Client: The target is a HypC/HybG/HupF family hydrogenase formation chaperone from Gammaproteobacteria: MCLAIPVKIERIEDDSTAIADIGGLLKAINISLVADVKAGDYVILHVGFALKKLDEEEAQKTLAMISDIDLHNARTEAAAGI

The starting nanobody, numbered sequentially along its chain, is: QVQLQESGGGLVQPGGSLRLSCTASESISFILIIGWYRQISGKERELVARIINGLNEEDYSDSVKGRFTITRDNTKNTVYLQMNSLKRGDTAVYYCNAEVPAGFRVVSIWGQGTQVTVSS

Modelled complex:
């Protein structure tokens, strides 16, 4: 089961695509469901799609609530495109 | 491709209730976002309520909060909109909408709409 996780946007490729930092690995994700995504923003990533924009404080709180093991597994799945 | 069928619209008095149903032709567990929009005559289509499956969150427009409730039944592939305390201003065509993953892209699917009329 894929966990939705906060990731940071490194750069915008086009209206539907951004490059996100997923635990140190850069991966293309779909941003078409979220308005006004910019480099430096945080988003919640689920199955390759950004579902919601977060400010930095919200992102850090969300990351803090996820166990280290669950976060590692979710990042591994997200980077693999699962 | 997912198809959406709305039902449950009709004529109701102010203060009354209706329940809209939206049934998907395929499992709704794969849909990213599913919910309801409405188009009041002469206005643009606006969000009413939606479920964001990946986040287990519901969004409501301010105009319906506390009066409308969106729910889902995965065994019936159906999303419901319970509309209570209806006002004349809720008169509109209500559309079911789904955002469905198709590889890397998203496909937006719309139902045909169901009329809700609030009038005495």
């Amino acid at each position: 089961m894929c966990l939705a996780i906060p990731v940071k946007i490194e750069r915008i490729e086009d209206d539907s695509t951004a490059i996100a930092d997923i635990g140190g690995l850069l991966k293309a994700i779909n941003i078409s469901l979220v308005a006004d995504v910019k480099a430096g923003d945080y988003v919640i990533l689920h199955v390759g799609f950004a579902l919601k924009k977060l400010d930095e404080e919200e992102a850090q709180k969300t990351l803090a609530m996820i166990s280290d093991i669950d976060l590692h597994n979710a990042r591994t799945e997200a980077a693999a495109g699962i | 491709q997912v198809q959406l069928q709305e039902s449950g619209g009709g004529l109701v008095q102010p203060g009354g209730s209706l329940r809209l149903s939206c049934t998907a032709s395929e499992s709704i567990s794969f849909i990213l976002i599913i919910g309801w929009y409405r188009q009041i005559s002469g206005k643009e289509r606006e969000l009413v309520a939606r479920i964001i499956n990946g986040l287990n969150e519901e969004d409501y427009s301010d105009s319906v909060k506390g009066r409308f409730t969106i729910t889902r039944d995965n065994t019936k592939n159906t999303v419901y909109l319970q509309m209570n305390s209806l006002k004349r201003g809720d008169t509109a065509v209500y559309y079911c909408n789904a955002e469905v993953p198709a590889g890397f892209r998203v496909v937006s699917i719309w139902g045909q709409g169901t009329q809700v009329t609030v009038s005495s």

Consultant: Every structure and binding outcome here is a prediction from a modeled interface, not a measurement.

Client: If we put S108D into the nanobody, does it hold the target any differently?

Consultant: Yes, its predicted hold is much weaker. S108 in CDR3 has no lasting contact with the target, yet the mutant cannot be placed reliably, so contacts don't explain the loss. The starting design remains the parent sequence.

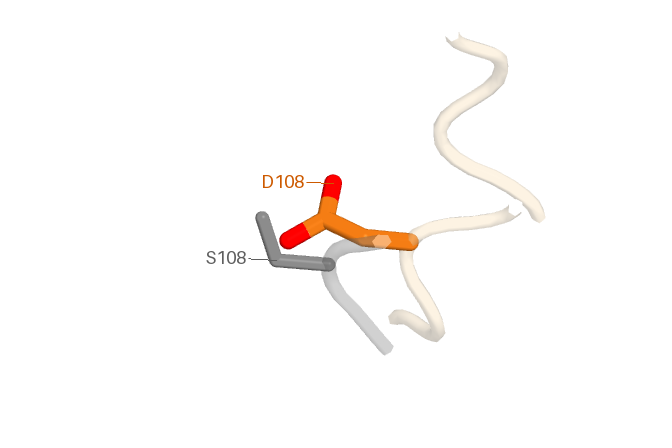
S108D, with no target residue near enough to draw; close-ups show old side chains in gray, new ones in orange and target residues in blue. Only one of the repeated predictions is pictured each time, with dashes for its possible hydrogen bonds; the discussion ignores those that don't recur across predictions.

Client: How does the mutant with G54A, E99P and V107A compare with the parent sequence?

Consultant: It falls short in predicted affinity, and its placement is uncertain. In the parent sequence, G54 in CDR2 grazes target A4, H46 and L51, while in CDR3, E99 rests against target L33 and V107 makes no stable contact. Proline may distort CDR3, but the three effects can't be separated.

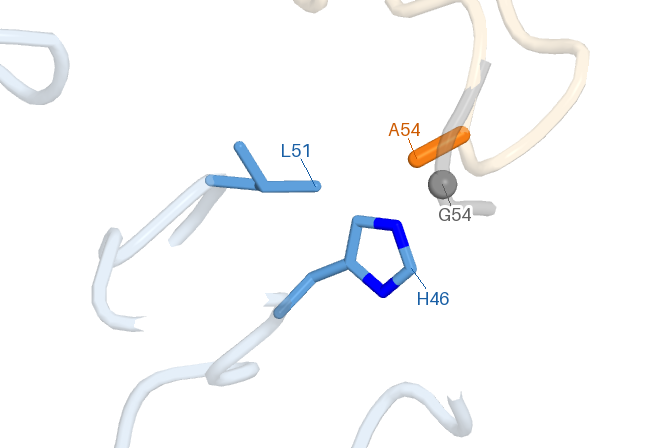
G54A beside target H46 and L51.

Client: Gain, loss or no change from G54V?

Consultant: A predicted gain. Where glycine only skims the surface, valine settles against target L3, A4 and H46. Its compact, nonpolar side chain probably fills space that glycine leaves empty. G54V joins the parent sequence.

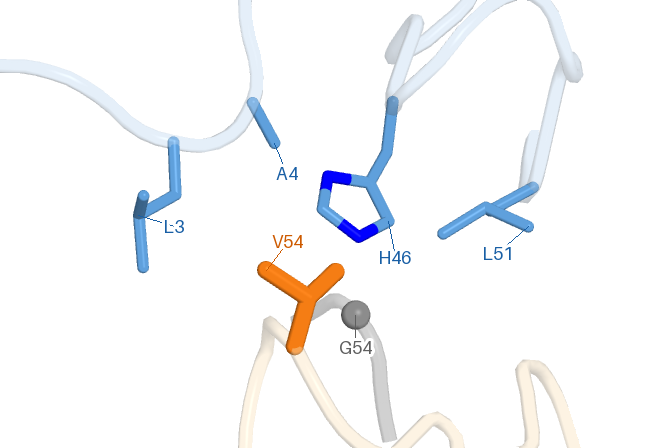
G54V with target L3, A4, H46 and L51.

Client: Do I52D, V54I and F104L together change the binder's grip?

Consultant: Yes, the modeled grip is far weaker, with no dependable binding position. The binder's I52 in CDR2 normally lies against target L51 and K52, and V54 against target L3, A4 and H46. F104 in CDR3 touches target G81 and forms a backbone hydrogen bond with target N30. Putting aspartate's charge against a leucine is a plausible cost, though any of the three could contribute.

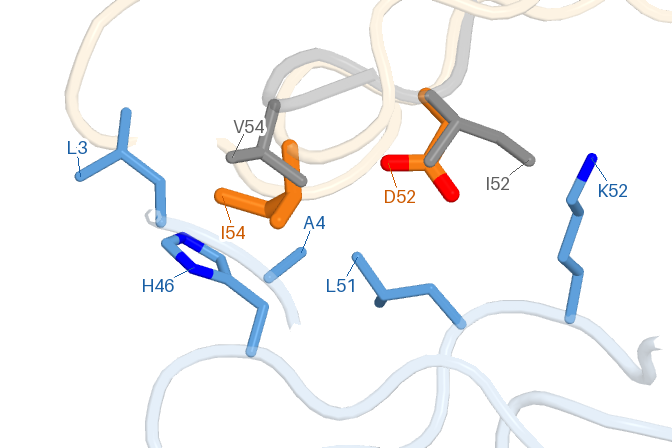
V54I and I52D laid onto the parent sequence's pose, with target L3, A4, H46, L51 and K52.

Client: Where does L55S stand against the parent sequence?

Consultant: Far below it in predicted affinity, and without a trustworthy pose. L55 in CDR2 nestles against target I44 and K52. Lysine has a long hydrocarbon stem, so both partners can suit leucine, whereas serine is probably too short and polar to cover them.

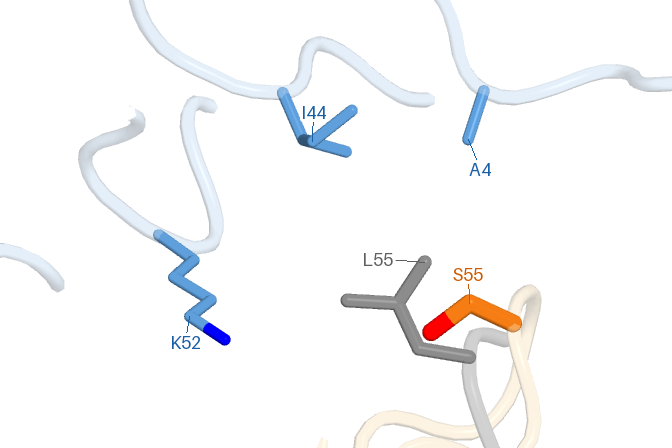
L55S with target A4, I44 and K52.

Client: Is I33W a gain, a loss or neither?

Consultant: A large predicted loss. Tryptophan at this CDR1 position still meets target L33, as isoleucine does, but the binder's V54 loses target L3 and its E57 no longer lies along target K52. The bulky ring may shift the binder enough to loosen CDR2.

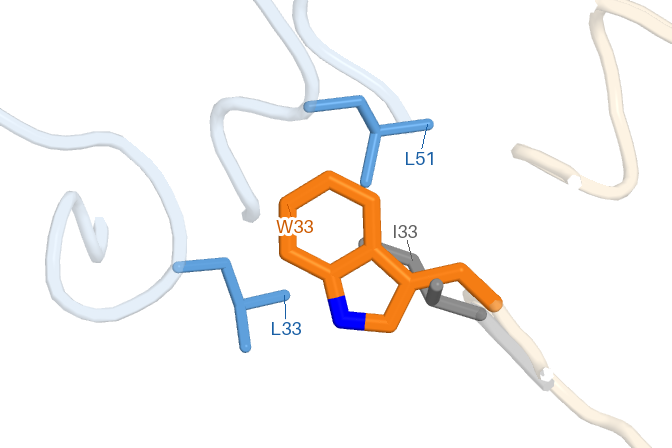
I33W with target L33 and L51.

Client: Does the binder hold on differently with P101I?

Consultant: Yes, it is predicted to lose much of its hold. P101 in CDR3 sits against target F49, and the isoleucine mutant has no clear placement. Proline fits well against aromatic rings and also restrains the backbone, so being nonpolar may not be enough to replace it.

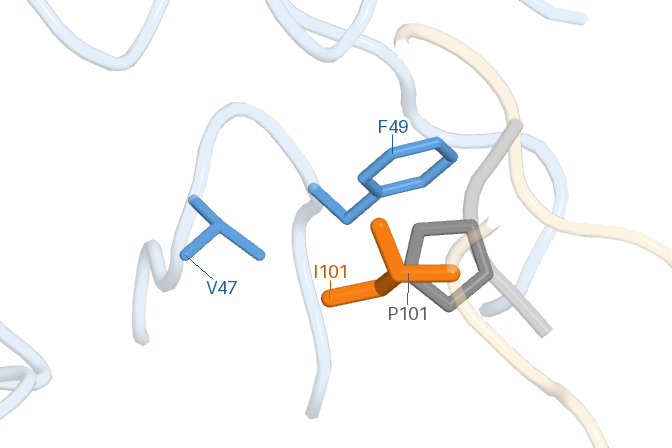
P101I with target V47 and F49.

Client: How does L55W compare?

Consultant: Its computed affinity is far lower than the parent sequence's, and the model cannot settle on a pose. Tryptophan may be too big for leucine's place against target I44 and K52. With serine also faring badly, the site seems to need the right size as well as nonpolar character.

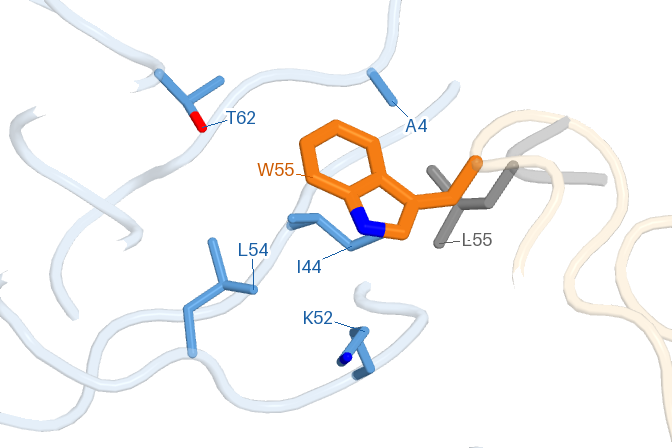
L55W with target A4, I44, K52, L54 and T62.

Client: Gain or loss from E57Q, F104I and V106I?

Consultant: A large loss in predicted binding. In CDR2, Q57 still touches target K52, but a neutral hydrogen bond replaces glutamate's salt bridge. In CDR3, I104 keeps the backbone bond to target N30 but loses target G81, and I106 meets target L33 and F49 as valine does. The binder's L32 also leaves target L33, and its V54 leaves target L3. The missing charge pair may matter, but it isn't tested alone.

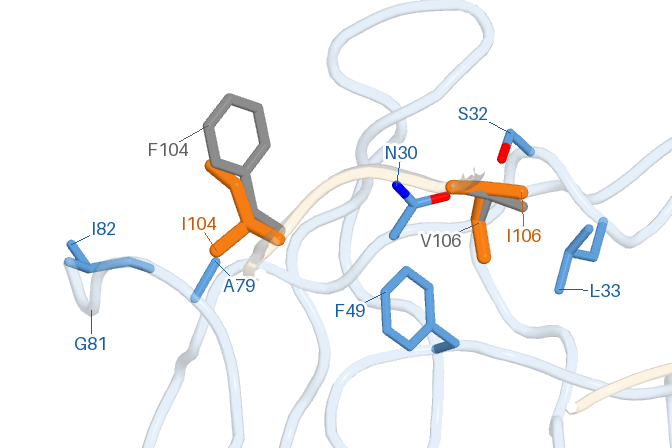
F104I and V106I with target residues including N30, L33, F49 and G81.

Client: If we swap in L32N, I52V and P101W, does the hold change?

Consultant: Yes, it is predicted to weaken sharply, and no convincing complex emerges. In the parent sequence, L32 in CDR1 covers target L33 and F49, I52 meets target L51 and K52, and P101 meets target F49. Making the first polar, the second smaller and the third bulky could each disturb this largely hydrophobic face.

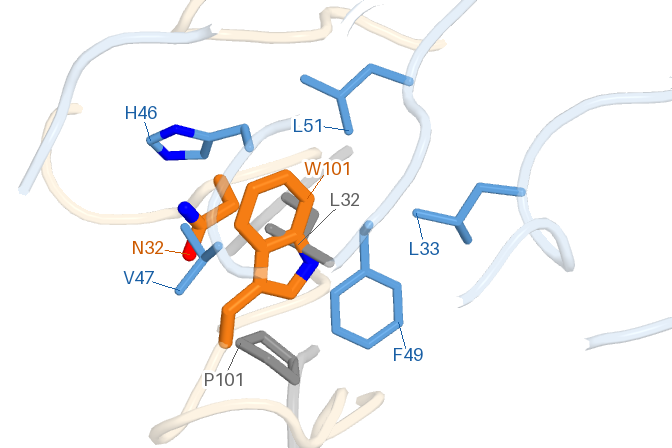
P101W and L32N with target L33, H46, V47, F49 and L51.

Client: How does N53I measure up to the parent sequence?

Consultant: It comes out ahead in predicted affinity. Neither asparagine nor isoleucine at this CDR2 position keeps a contact with the target. Elsewhere, though, the binder's L32 gains target L51, and F104 now leans on target I29 and N30. The effect seems indirect, perhaps through how the loops sit. N53I is carried forward alongside G54V.

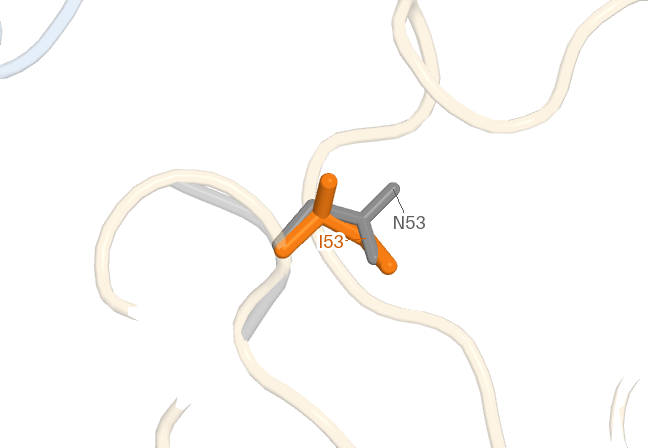
N53I, with no target residue close enough to appear.

Client: Gain, loss or no change from L32R, G103I and F104L?

Consultant: A heavy predicted loss, with the pose left unresolved. Arginine brings charge to where the binder's L32 touches target L33, F49 and L51, all nonpolar. In CDR3, isoleucine adds bulk where G103 just brushes target F49, and leucine removes the ring that F104 lays against target I29, N30, G81 and I82. Each is a possible cause.

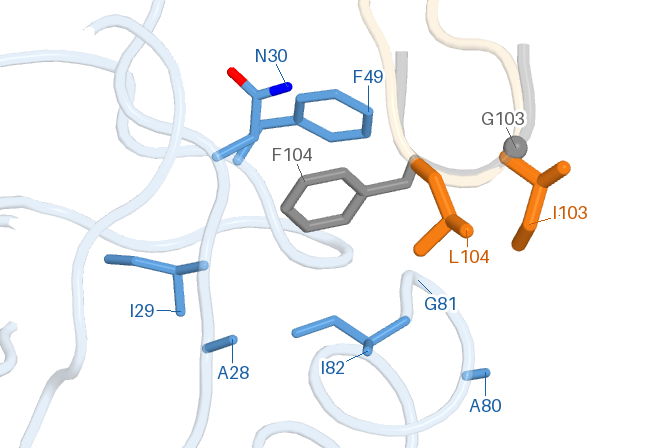
F104L and G103I laid onto the parent sequence's pose, with target residues including I29, N30, F49, G81 and I82.

Client: Does the grip differ with I52F, G103P and F104Q?

Consultant: Yes, it is far weaker in the prediction. The binder's F52 keeps target L51 but not K52, and P103 grazes target A80 instead of F49. Q104 gives up target I29, N30 and G81, stays against I82, and hydrogen-bonds to the backbone of target A80 and I82. The binder's L55 gains target L51, but its L32 loses target L33 and V54 loses target L3. The new hydrogen bonds apparently don't make up for what is lost.

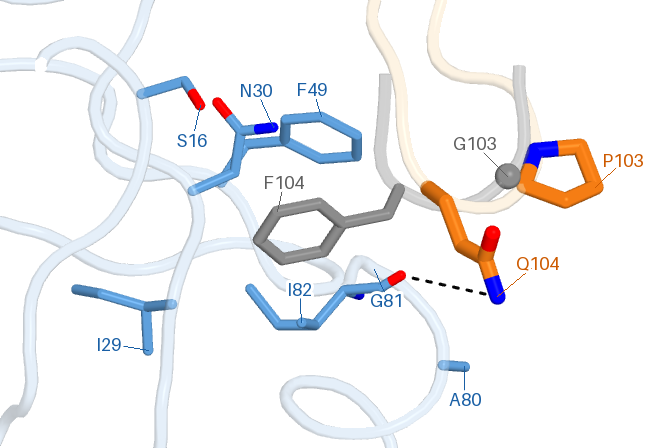
F104Q and G103P with target residues including N30, F49, A80 and I82.

Client: How does the mutant with F30G, E58I and V107A rank?

Consultant: It outperforms the parent sequence in predicted affinity. These positions lie in CDR1, CDR2 and CDR3 respectively, and none holds a contact with the target before or after. Contacts don't explain the gain, and no single mutation can take the credit. All three enter the parent sequence.

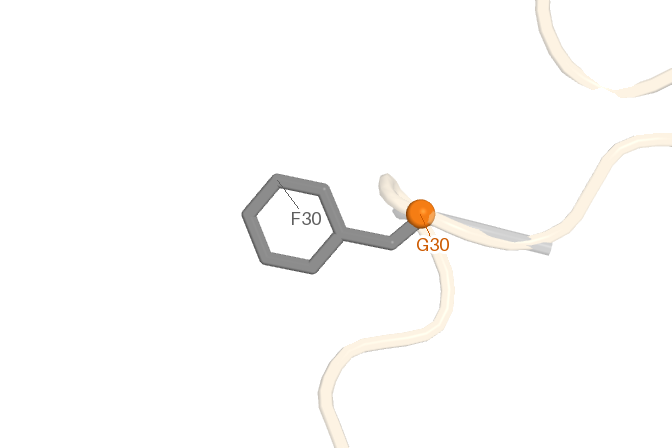
F30G, with no target residue within drawing range.

Client: Gain or loss from I33T, L55A and V106L?

Consultant: A large computed loss. The binder's T33 still touches target L33, and L106 still touches target L33 and F49, but A55 trades target I44 for L51 while keeping K52. The binder's L32 loses target L33 and L51 and gains V47, its E99 leaves target L33, and V54 gains target L51. Thinner coverage of target L33 and I44 may be the cost, whichever mutations cause it.

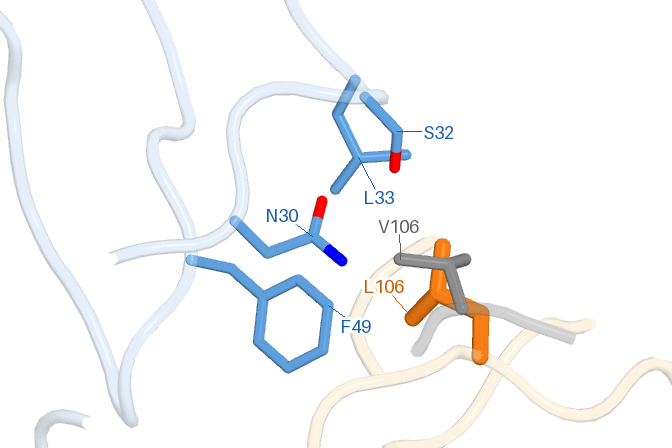
V106L with target N30, S32, L33 and F49.

Client: Does V54H alter the binder's hold?

Consultant: Yes, the predicted hold is weaker. Target H46 is by now valine's only steady partner, and histidine keeps it, while the binder's L55 gains target L51. No lost contact explains the drop, but a larger, more polar ring may fit less comfortably than valine.

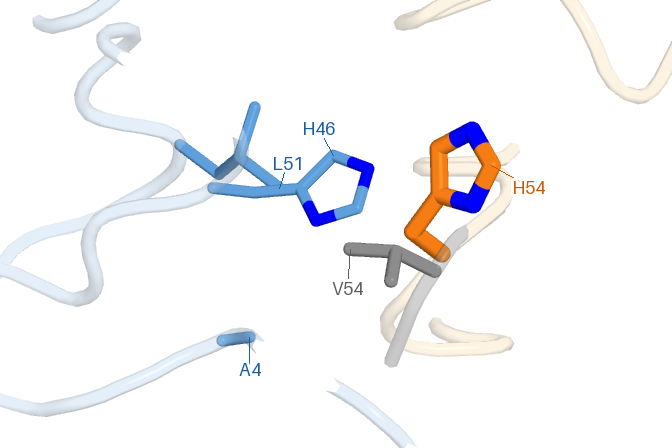
V54H with target A4, H46 and L51.

Client: How does I53N with V54G and I58E compare with the parent sequence?

Consultant: It falls far short in modeled affinity. All three restore starting residues. Binder positions 53 and 58 still lack stable contacts, and G54 merely skims target A4, H46 and L51 where valine presses on H46. The binder's L32 also loses target L51, and E57 no longer lies along target K52. This agrees with the earlier predicted gains from G54V and N53I, without isolating position 58.

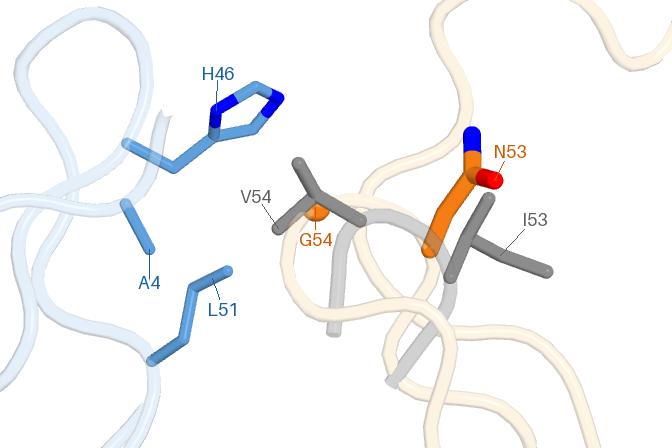
V54G and I53N with target A4, H46 and L51.

Client: Gain, loss or no change from L32M?

Consultant: A large predicted loss. Methionine touches the same target residues as leucine, L33, F49 and L51, so the contacts alone give no reason. Leucine's branched, less flexible side chain may simply fit this patch more snugly.

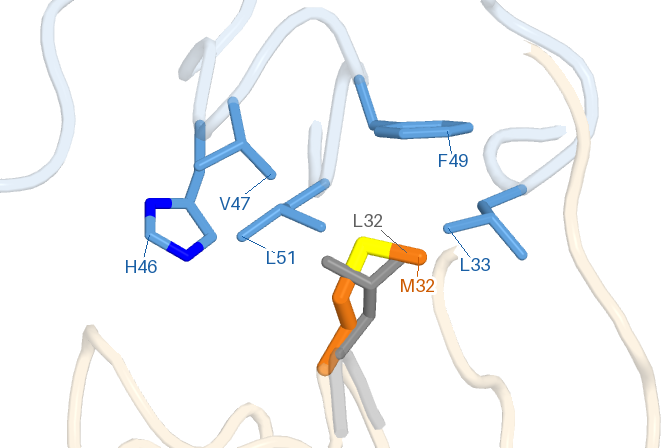
L32M with target L33, H46, V47, F49 and L51.

Client: With I52V, V54S and L55V, does the binder hold on any differently?

Consultant: Yes, its expected hold is much weaker. The binder's V52 keeps target L51, S54 keeps target H46, and F104 gains target G81. However, V55 only brushes target A4 and I44, where leucine sits firmly against I44 and K52. That shorter reach fits the other results at position 55, though the other two mutations may contribute.

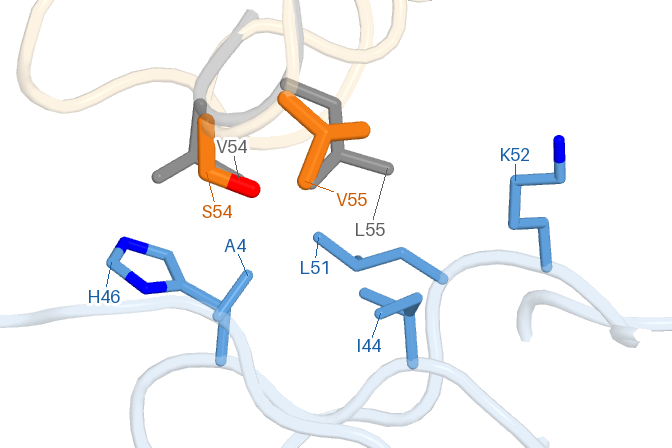
V54S and L55V with target A4, I44, H46, L51 and K52.

Client: Which design is best overall?

Consultant: The one carrying F30G, N53I, G54V, E58I and V107A. Its modeled interface is confident, and its predicted binding is far better than the starting design's.

Its sequence is: QVQLQESGGGLVQPGGSLRLSCTASESISGILIIGWYRQISGKERELVARIIIVLNEIDYSDSVKGRFTITRDNTKNTVYLQMNSLKRGDTAVYYCNAEVPAGFRVASIWGQGTQVTVSS

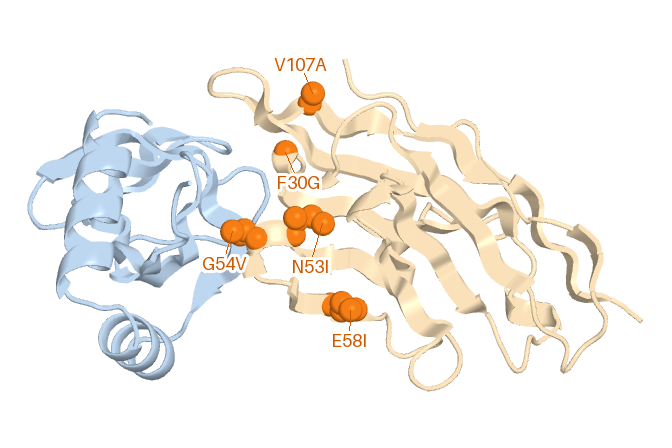
The final complex, with the target pale blue, the binder pale orange and side chains that differ from the start as orange spheres.

Client: What does this target want from a binder?

Consultant: The predictions favor closely fitted nonpolar side chains over target L33, F49 and L51, which form a largely hydrophobic face. The binder's L32 spans all three, and its I33 meets target L33. From CDR3, P101 meets target F49, V106 meets target L33 and F49, E99 rests on target L33, and F104 makes a backbone hydrogen bond with target N30.

In CDR2, they favor isoleucine at 52 against target L51, a compact valine at 54 against target H46, and leucine at 55 against target I44 and K52. Glutamate at 57 supplies a salt bridge to target K52. The preferences at binder positions 52, 57, 99, 104 and 106 are less certain, because those change only alongside others. Away from direct contact, the predictions favor isoleucine at 53, and G30, I58 and A107 as a group.

They argue against tryptophan at binder position 33 or 55, serine at 55, glycine or histidine at 54, isoleucine at 101 and aspartate at 108. Even methionine at 32 is disfavored, so touching the same target residues is no guarantee of the same predicted affinity.